Scientist: The starting design is an 83-residue minibinder against an SKP1-like protein from green plants.

Target: MSSTTTKMITLKSYDNEIFEVPEAVALESQTIKHMIEDDCADNAIPVQNVTGKILAKVIEYCKKHVQVASADEKPSESEEYLKNWDADFVKVDKETLFELILAANYLDIKSLLDLTCQSAADMMKGKTPEEMREMFNIKNDFSPEEEAAIRAENKWAFE

Starting design: SERERRRRELLASLELVLLFLIAMKRFIDSYPPGDGKVKDLREAFASLREVFEEEALAFMAAYDNPASLKRAREMLEEAFGLN

Predicted starting complex, target first:
Amino acid sequence: MSSTTTKMITLKSYDNEIFEVPEAVALESQTIKHMIEDDCADNAIPVQNVTGKILAKVIEYCKKHVQVASADEKPSESEEYLKNWDADFVKVDKETLFELILAANYLDIKSLLDLTCQSAADMMKGKTPEEMREMFNIKNDFSPEEEAAIRAENKWAFE
Amino acid sequence: SERERRRRELLASLELVLLFLIAMKRFIDSYPPGDGKVKDLREAFASLREVFEEEALAFMAAYDNPASLKRAREMLEEAFGLN
């Protein structure tokens, strides 16, 4: 009976995991907000480029922020609580952090992007180029001869 | 083959890094130039960009058709501005 008083939005991750969230939570994403405004929400909204694992964490963030925003009895305590909650939320491994940044950017959730980018800056501070390659798994083990062969085979790409 | 698998893994990592650079740049650009709040991120962006640029030829070479190459160029342009 009360289903008509709270609208639920169905989200589908890139790897087809289904999430049902209150509309207020979904509206934290400007990308999803635009899809709702374009009347694309009657069916599951596909969230491209975001796995179910990462989408679940994004939803957790959005739910917490909606919950705290609706609790107005002591705003200064809510701000401190949320600051501490956010700090704990980003205590994740580097792979999860980077995926959260990409998701926040795609979903256009500015507060999440701000939080996660600052955490990434802290993590990368003082790293050498080799430490950066290790952090991002971008170690190239092709020989100069192998790279030359790749360039020769794909000359059109360099024009 | 083992070589082909390593090539695909490197390409996937470079694409992730490039998307990450795009996100970092968007955040940095939301602040006035020289704002101290993004100083550390701006330094991290510059360092990671430099590392990525050393692999840029290999990244571009992995795209063997015009549509895919166009997309790769667009990602590079977005990450580094209007060049």

How does it sit?

Colleague: Mainly on its first two helices. Binder F20, M24, L41 and L48 cover a hydrophobic surface that includes target F98, C117, M124 and F136. Around it, binder R26 pairs with target D108, and binder E54 and E55 with target R133. These structures and every change in binding are computed, with no confirmation by measurement. Each trial is compared with the reference, the best design so far.

Scientist: What does R26→H do in helix 1?

Colleague: Besides its salt bridge, the arginine hydrogen-bonds to the side chain and backbone of target N105. Predicted affinity decreases sharply. Histidine keeps no stable contact, probably because it is too short and mostly uncharged.

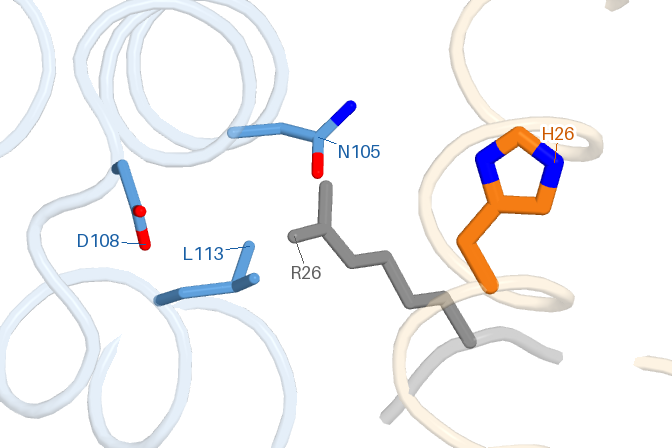
R26→H, with the old side chain gray, the new one orange, and target N105, D108 and L113 blue. Only one of the repeated predictions is pictured each time, with dashes for its possible hydrogen bonds; some don't hold up in repeat predictions, and the text doesn't count them.

Scientist: And L41→F in helix 2?

Colleague: The leucine rests against target C117 and A121. The mutation is computed to be unfavorable. Phenylalanine touches the same residues, but binder F20 loses target A120, suggesting that the bulk disturbs nearby packing.

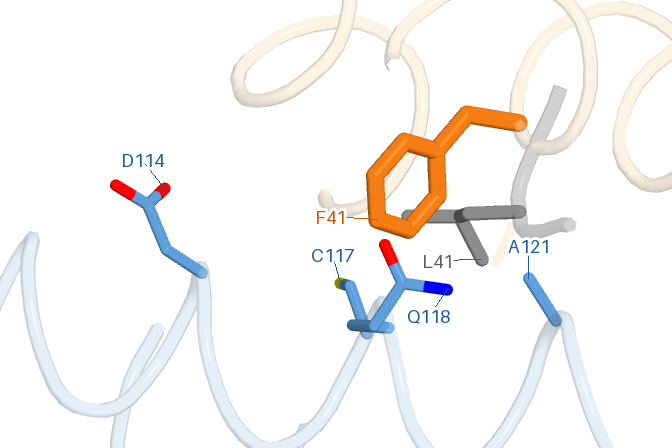
L41→F beside target C117, Q118 and A121.

Scientist: What about M24→W with L57→D?

Colleague: M24, in helix 1, meets target M124, and L57, in helix 2, meets target F158. Predicted affinity decreases greatly, and no reliable binding arrangement emerges. Crowding by tryptophan or charge beside an aromatic ring could be responsible, but the effects cannot be separated.

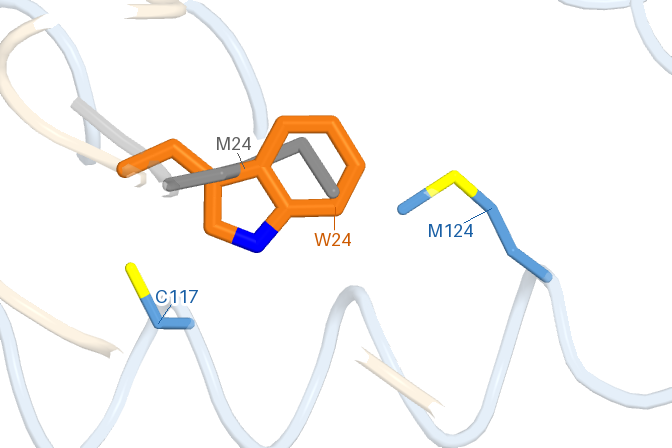
M24→W laid onto the earlier pose, with target C117 and M124.

Scientist: And L10→Q together with V51→Q?

Colleague: L10, in helix 1, lies against target I138 and N140, and V51, in helix 2, against target P129 and R133. The pair is computed to be strongly unfavorable, and the binder cannot be placed with confidence. Polar amides may replace hydrophobic packing poorly at either site or both.

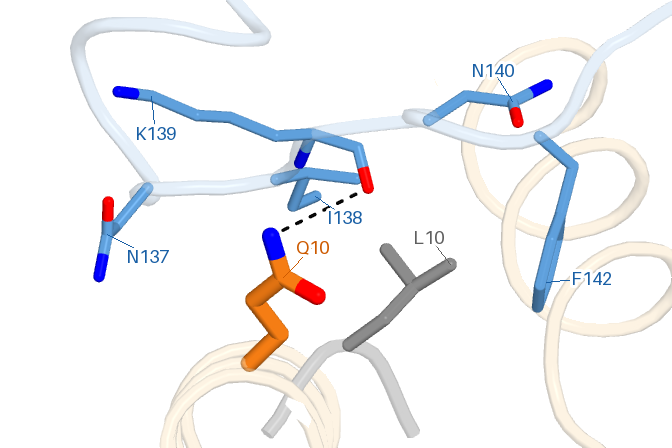
L10→Q near target I138, N140 and F142.

Scientist: How does A61→K fare?

Colleague: This helix 2 alanine grazes target I150, N154, A157 and F158. Predicted affinity decreases. Lysine only brushes target F158, so a long, charged side chain may not fit there.

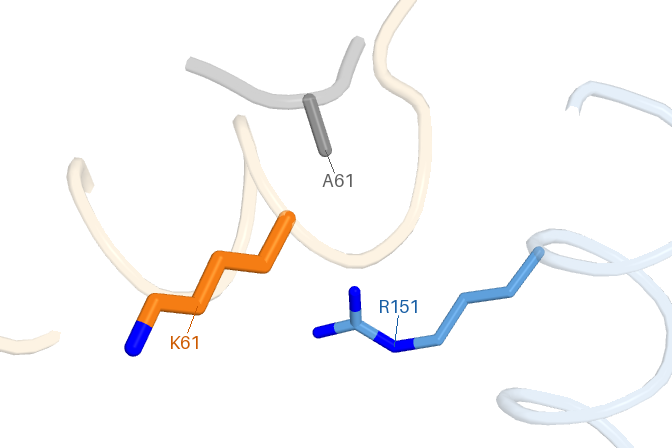
A61→K near target R151, with the old binder laid onto the new pose.

Scientist: What about P66→Y in helix 3?

Colleague: The proline lightly touches target W156. The change is computed to be unfavorable. Tyrosine finds no lasting partner, and binder L10 and L14 lose target I138, which hints that the binder shifts.

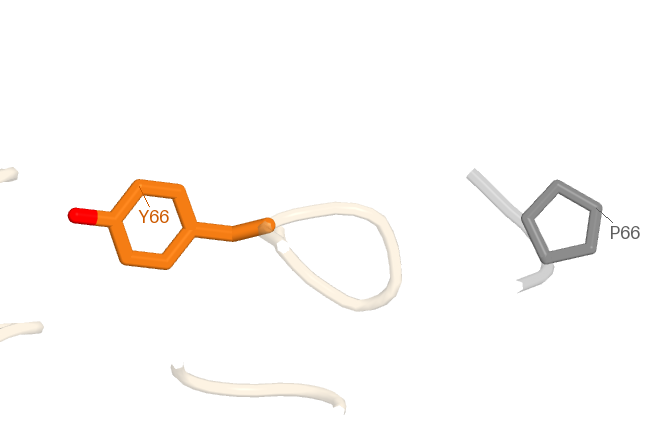
P66→Y, with the old binder laid onto the new pose.

Scientist: And A58→F in helix 2?

Colleague: The alanine has no consistent target contact. Predicted affinity increases, making this the reference. The ring reaches target N140, F142, E147, I150, R151 and F158, apparently filling space that alanine leaves empty.

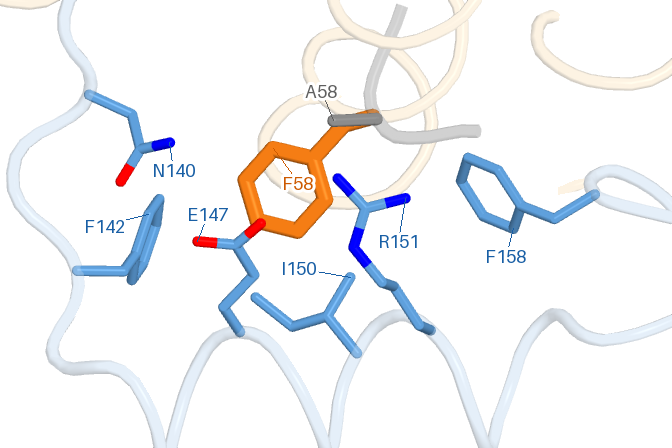
A58→F among target N140, F142, E147, I150, R151 and F158.

Scientist: What does L41→F do on this reference?

Colleague: The leucine still sits on target C117 and A121. Here predicted affinity decreases steeply. Phenylalanine adds target Q118, while distant contacts rearrange and binder S13 loses its hydrogen bond to target N137. Both trials suggest the site suits leucine's size.

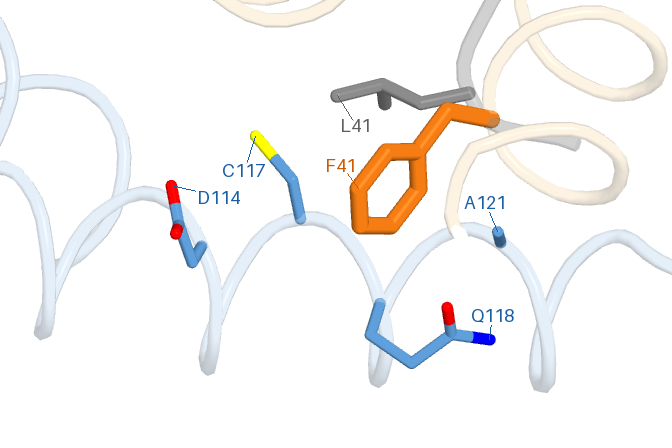
L41→F with target D114, C117, Q118 and A121.

Scientist: And P66→Y on the same reference?

Colleague: Proline again just skims target W156. The mutation is computed to be highly unfavorable. Tyrosine now lies against that tryptophan, but binder A61 loses target N154. Since tyrosine fares poorly with or without the contact, proline may matter for shaping the start of helix 3.

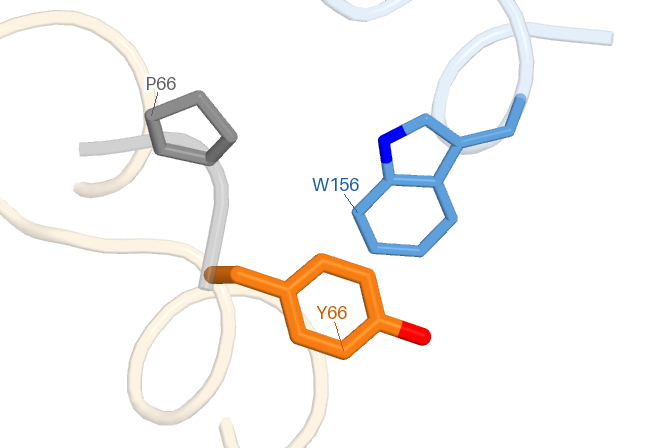
P66→Y beside target W156.

Scientist: What happens with V51→T?

Colleague: The valine contacts target P129 and R133. There is a large decrease in predicted affinity. Threonine keeps both partners and adds a backbone hydrogen bond to target R133, while binder E55 stops packing against that arginine. The shapes are similar, so burying a hydroxyl may be the cost.

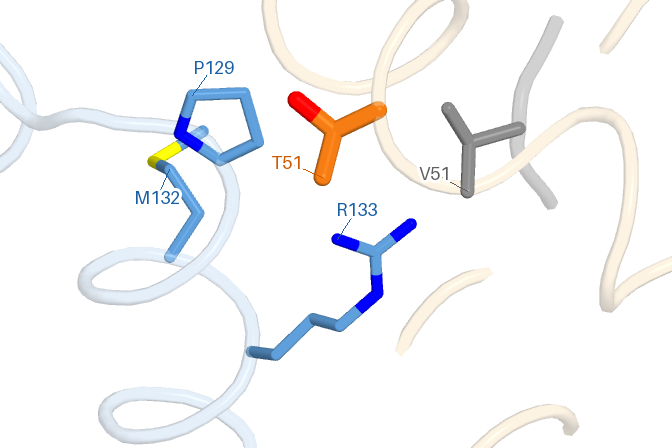
V51→T near target P129, M132 and R133, with the old binder laid onto the new pose.

Scientist: And F27→V in helix 1?

Colleague: The ring leans on target L113 and D114. This is computed to be favorable and becomes the reference. Valine keeps both and also reaches target C117, perhaps because a compact side chain seats more easily against that helix.

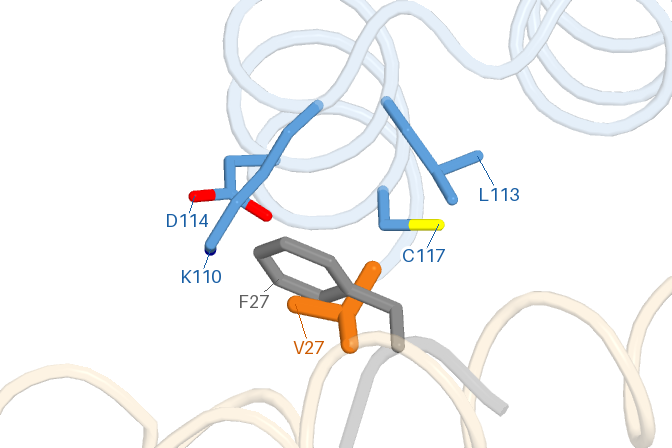
F27→V with target K110, L113, D114 and C117.

Scientist: What about A62→R, at the end of helix 2?

Colleague: The alanine touches target F142 and I150. Predicted affinity is essentially unchanged, so the reference stays. Arginine retains only target F142 and some nearby contacts disappear, suggesting that this edge tolerates rearrangement.

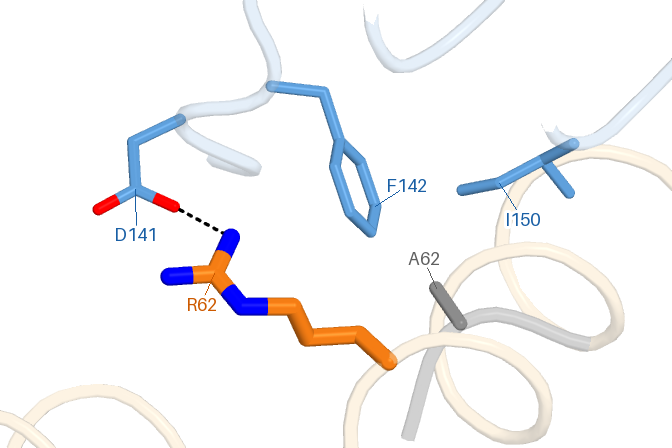
A62→R near target D141, F142 and I150.

Scientist: And F80→R in helix 3?

Colleague: The phenylalanine makes no persistent contact with the target. Predicted affinity increases, and the mutation is carried forward. Arginine makes none either. Elsewhere, binder R26 gains target L113 and binder K37 a backbone hydrogen bond to target Q118, while binder F58 loses target F158. The effect seems indirect, and the contacts do not clearly explain it.

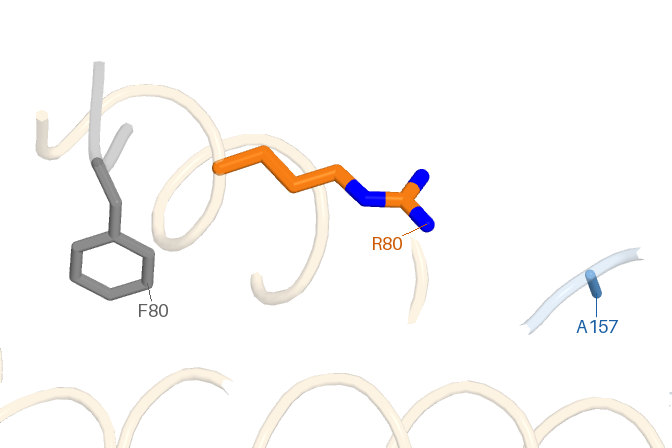
F80→R with target A157, the old binder laid onto the new pose.

Scientist: How does R6→L in helix 1 fare?

Colleague: The arginine forms a salt bridge with target D141. The mutation is computed to be about neutral and is not kept. Leucine still touches the aspartate, and binder R3 takes over the bridge, which may compensate.

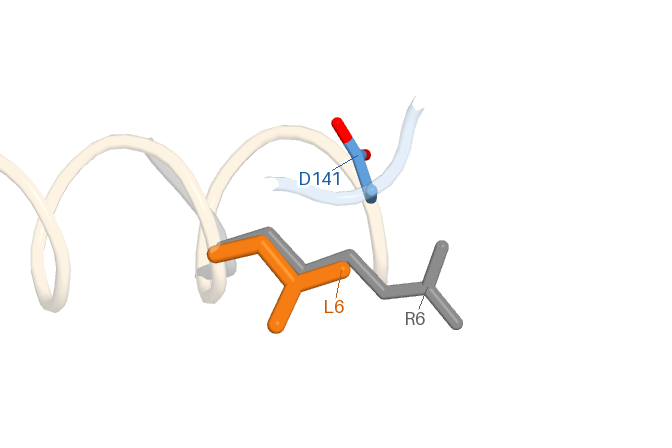
R6→L beside target D141.

Scientist: What about F20→I with F58→A?

Colleague: F20, in helix 1, sits among target F98, I101, L102 and F136, while binder F58 contacts target N140, F142, E147, I150 and R151. Predicted affinity increases, and the pair enters the reference. Isoleucine keeps target F98 and F136, and alanine only grazes target N140. Binder L16 gains target L102, and binder S47 gains target M132, so the helices may settle better. Neither mutation can be credited alone, especially as phenylalanine at 58 is favored in an earlier background.

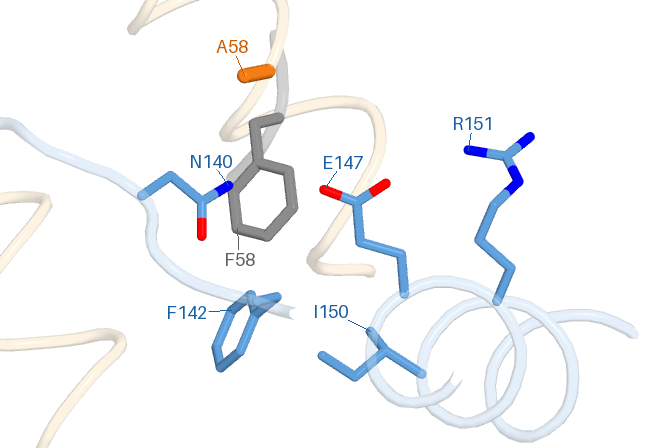
F58→A with target N140, F142, E147, I150 and R151.

Scientist: Which design is best overall?

Colleague: That one, with a large increase in predicted affinity over the start and a confidently modelled interface. It carries F20→I, F27→V and F80→R, with position 58 back to alanine.

Final design: SERERRRRELLASLELVLLILIAMKRVIDSYPPGDGKVKDLREAFASLREVFEEEALAFMAAYDNPASLKRAREMLEEARGLN

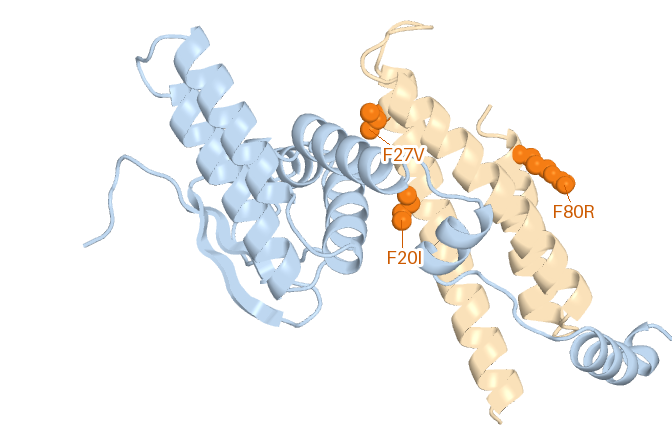
The final complex, with the target pale blue, the binder pale orange, and side chains that differ from the start as orange spheres.

Scientist: So what does this target want from a binder?

Colleague: The predictions favor moderately sized hydrophobic side chains along the first two helices. Binder I20 meets target F98 and F136, binder V27 and L41 flank target C117, and binder M24 and L48 cover target M124. Binder position 51 is best kept nonpolar, and position 26 favors arginine, which reaches target N105 and D108. Binder E54 and E55 pair with target R133, though no trial tests them.

At the binder's edges, positions 6 and 62 tolerate the changes tried, a ring at 58 can help but is dispensable, and arginine is preferred to phenylalanine at 80. The predictions argue against a ring at 41, histidine at 26, threonine at 51, lysine at 61 and tyrosine in place of proline at 66. Fit appears to matter more than added bulk.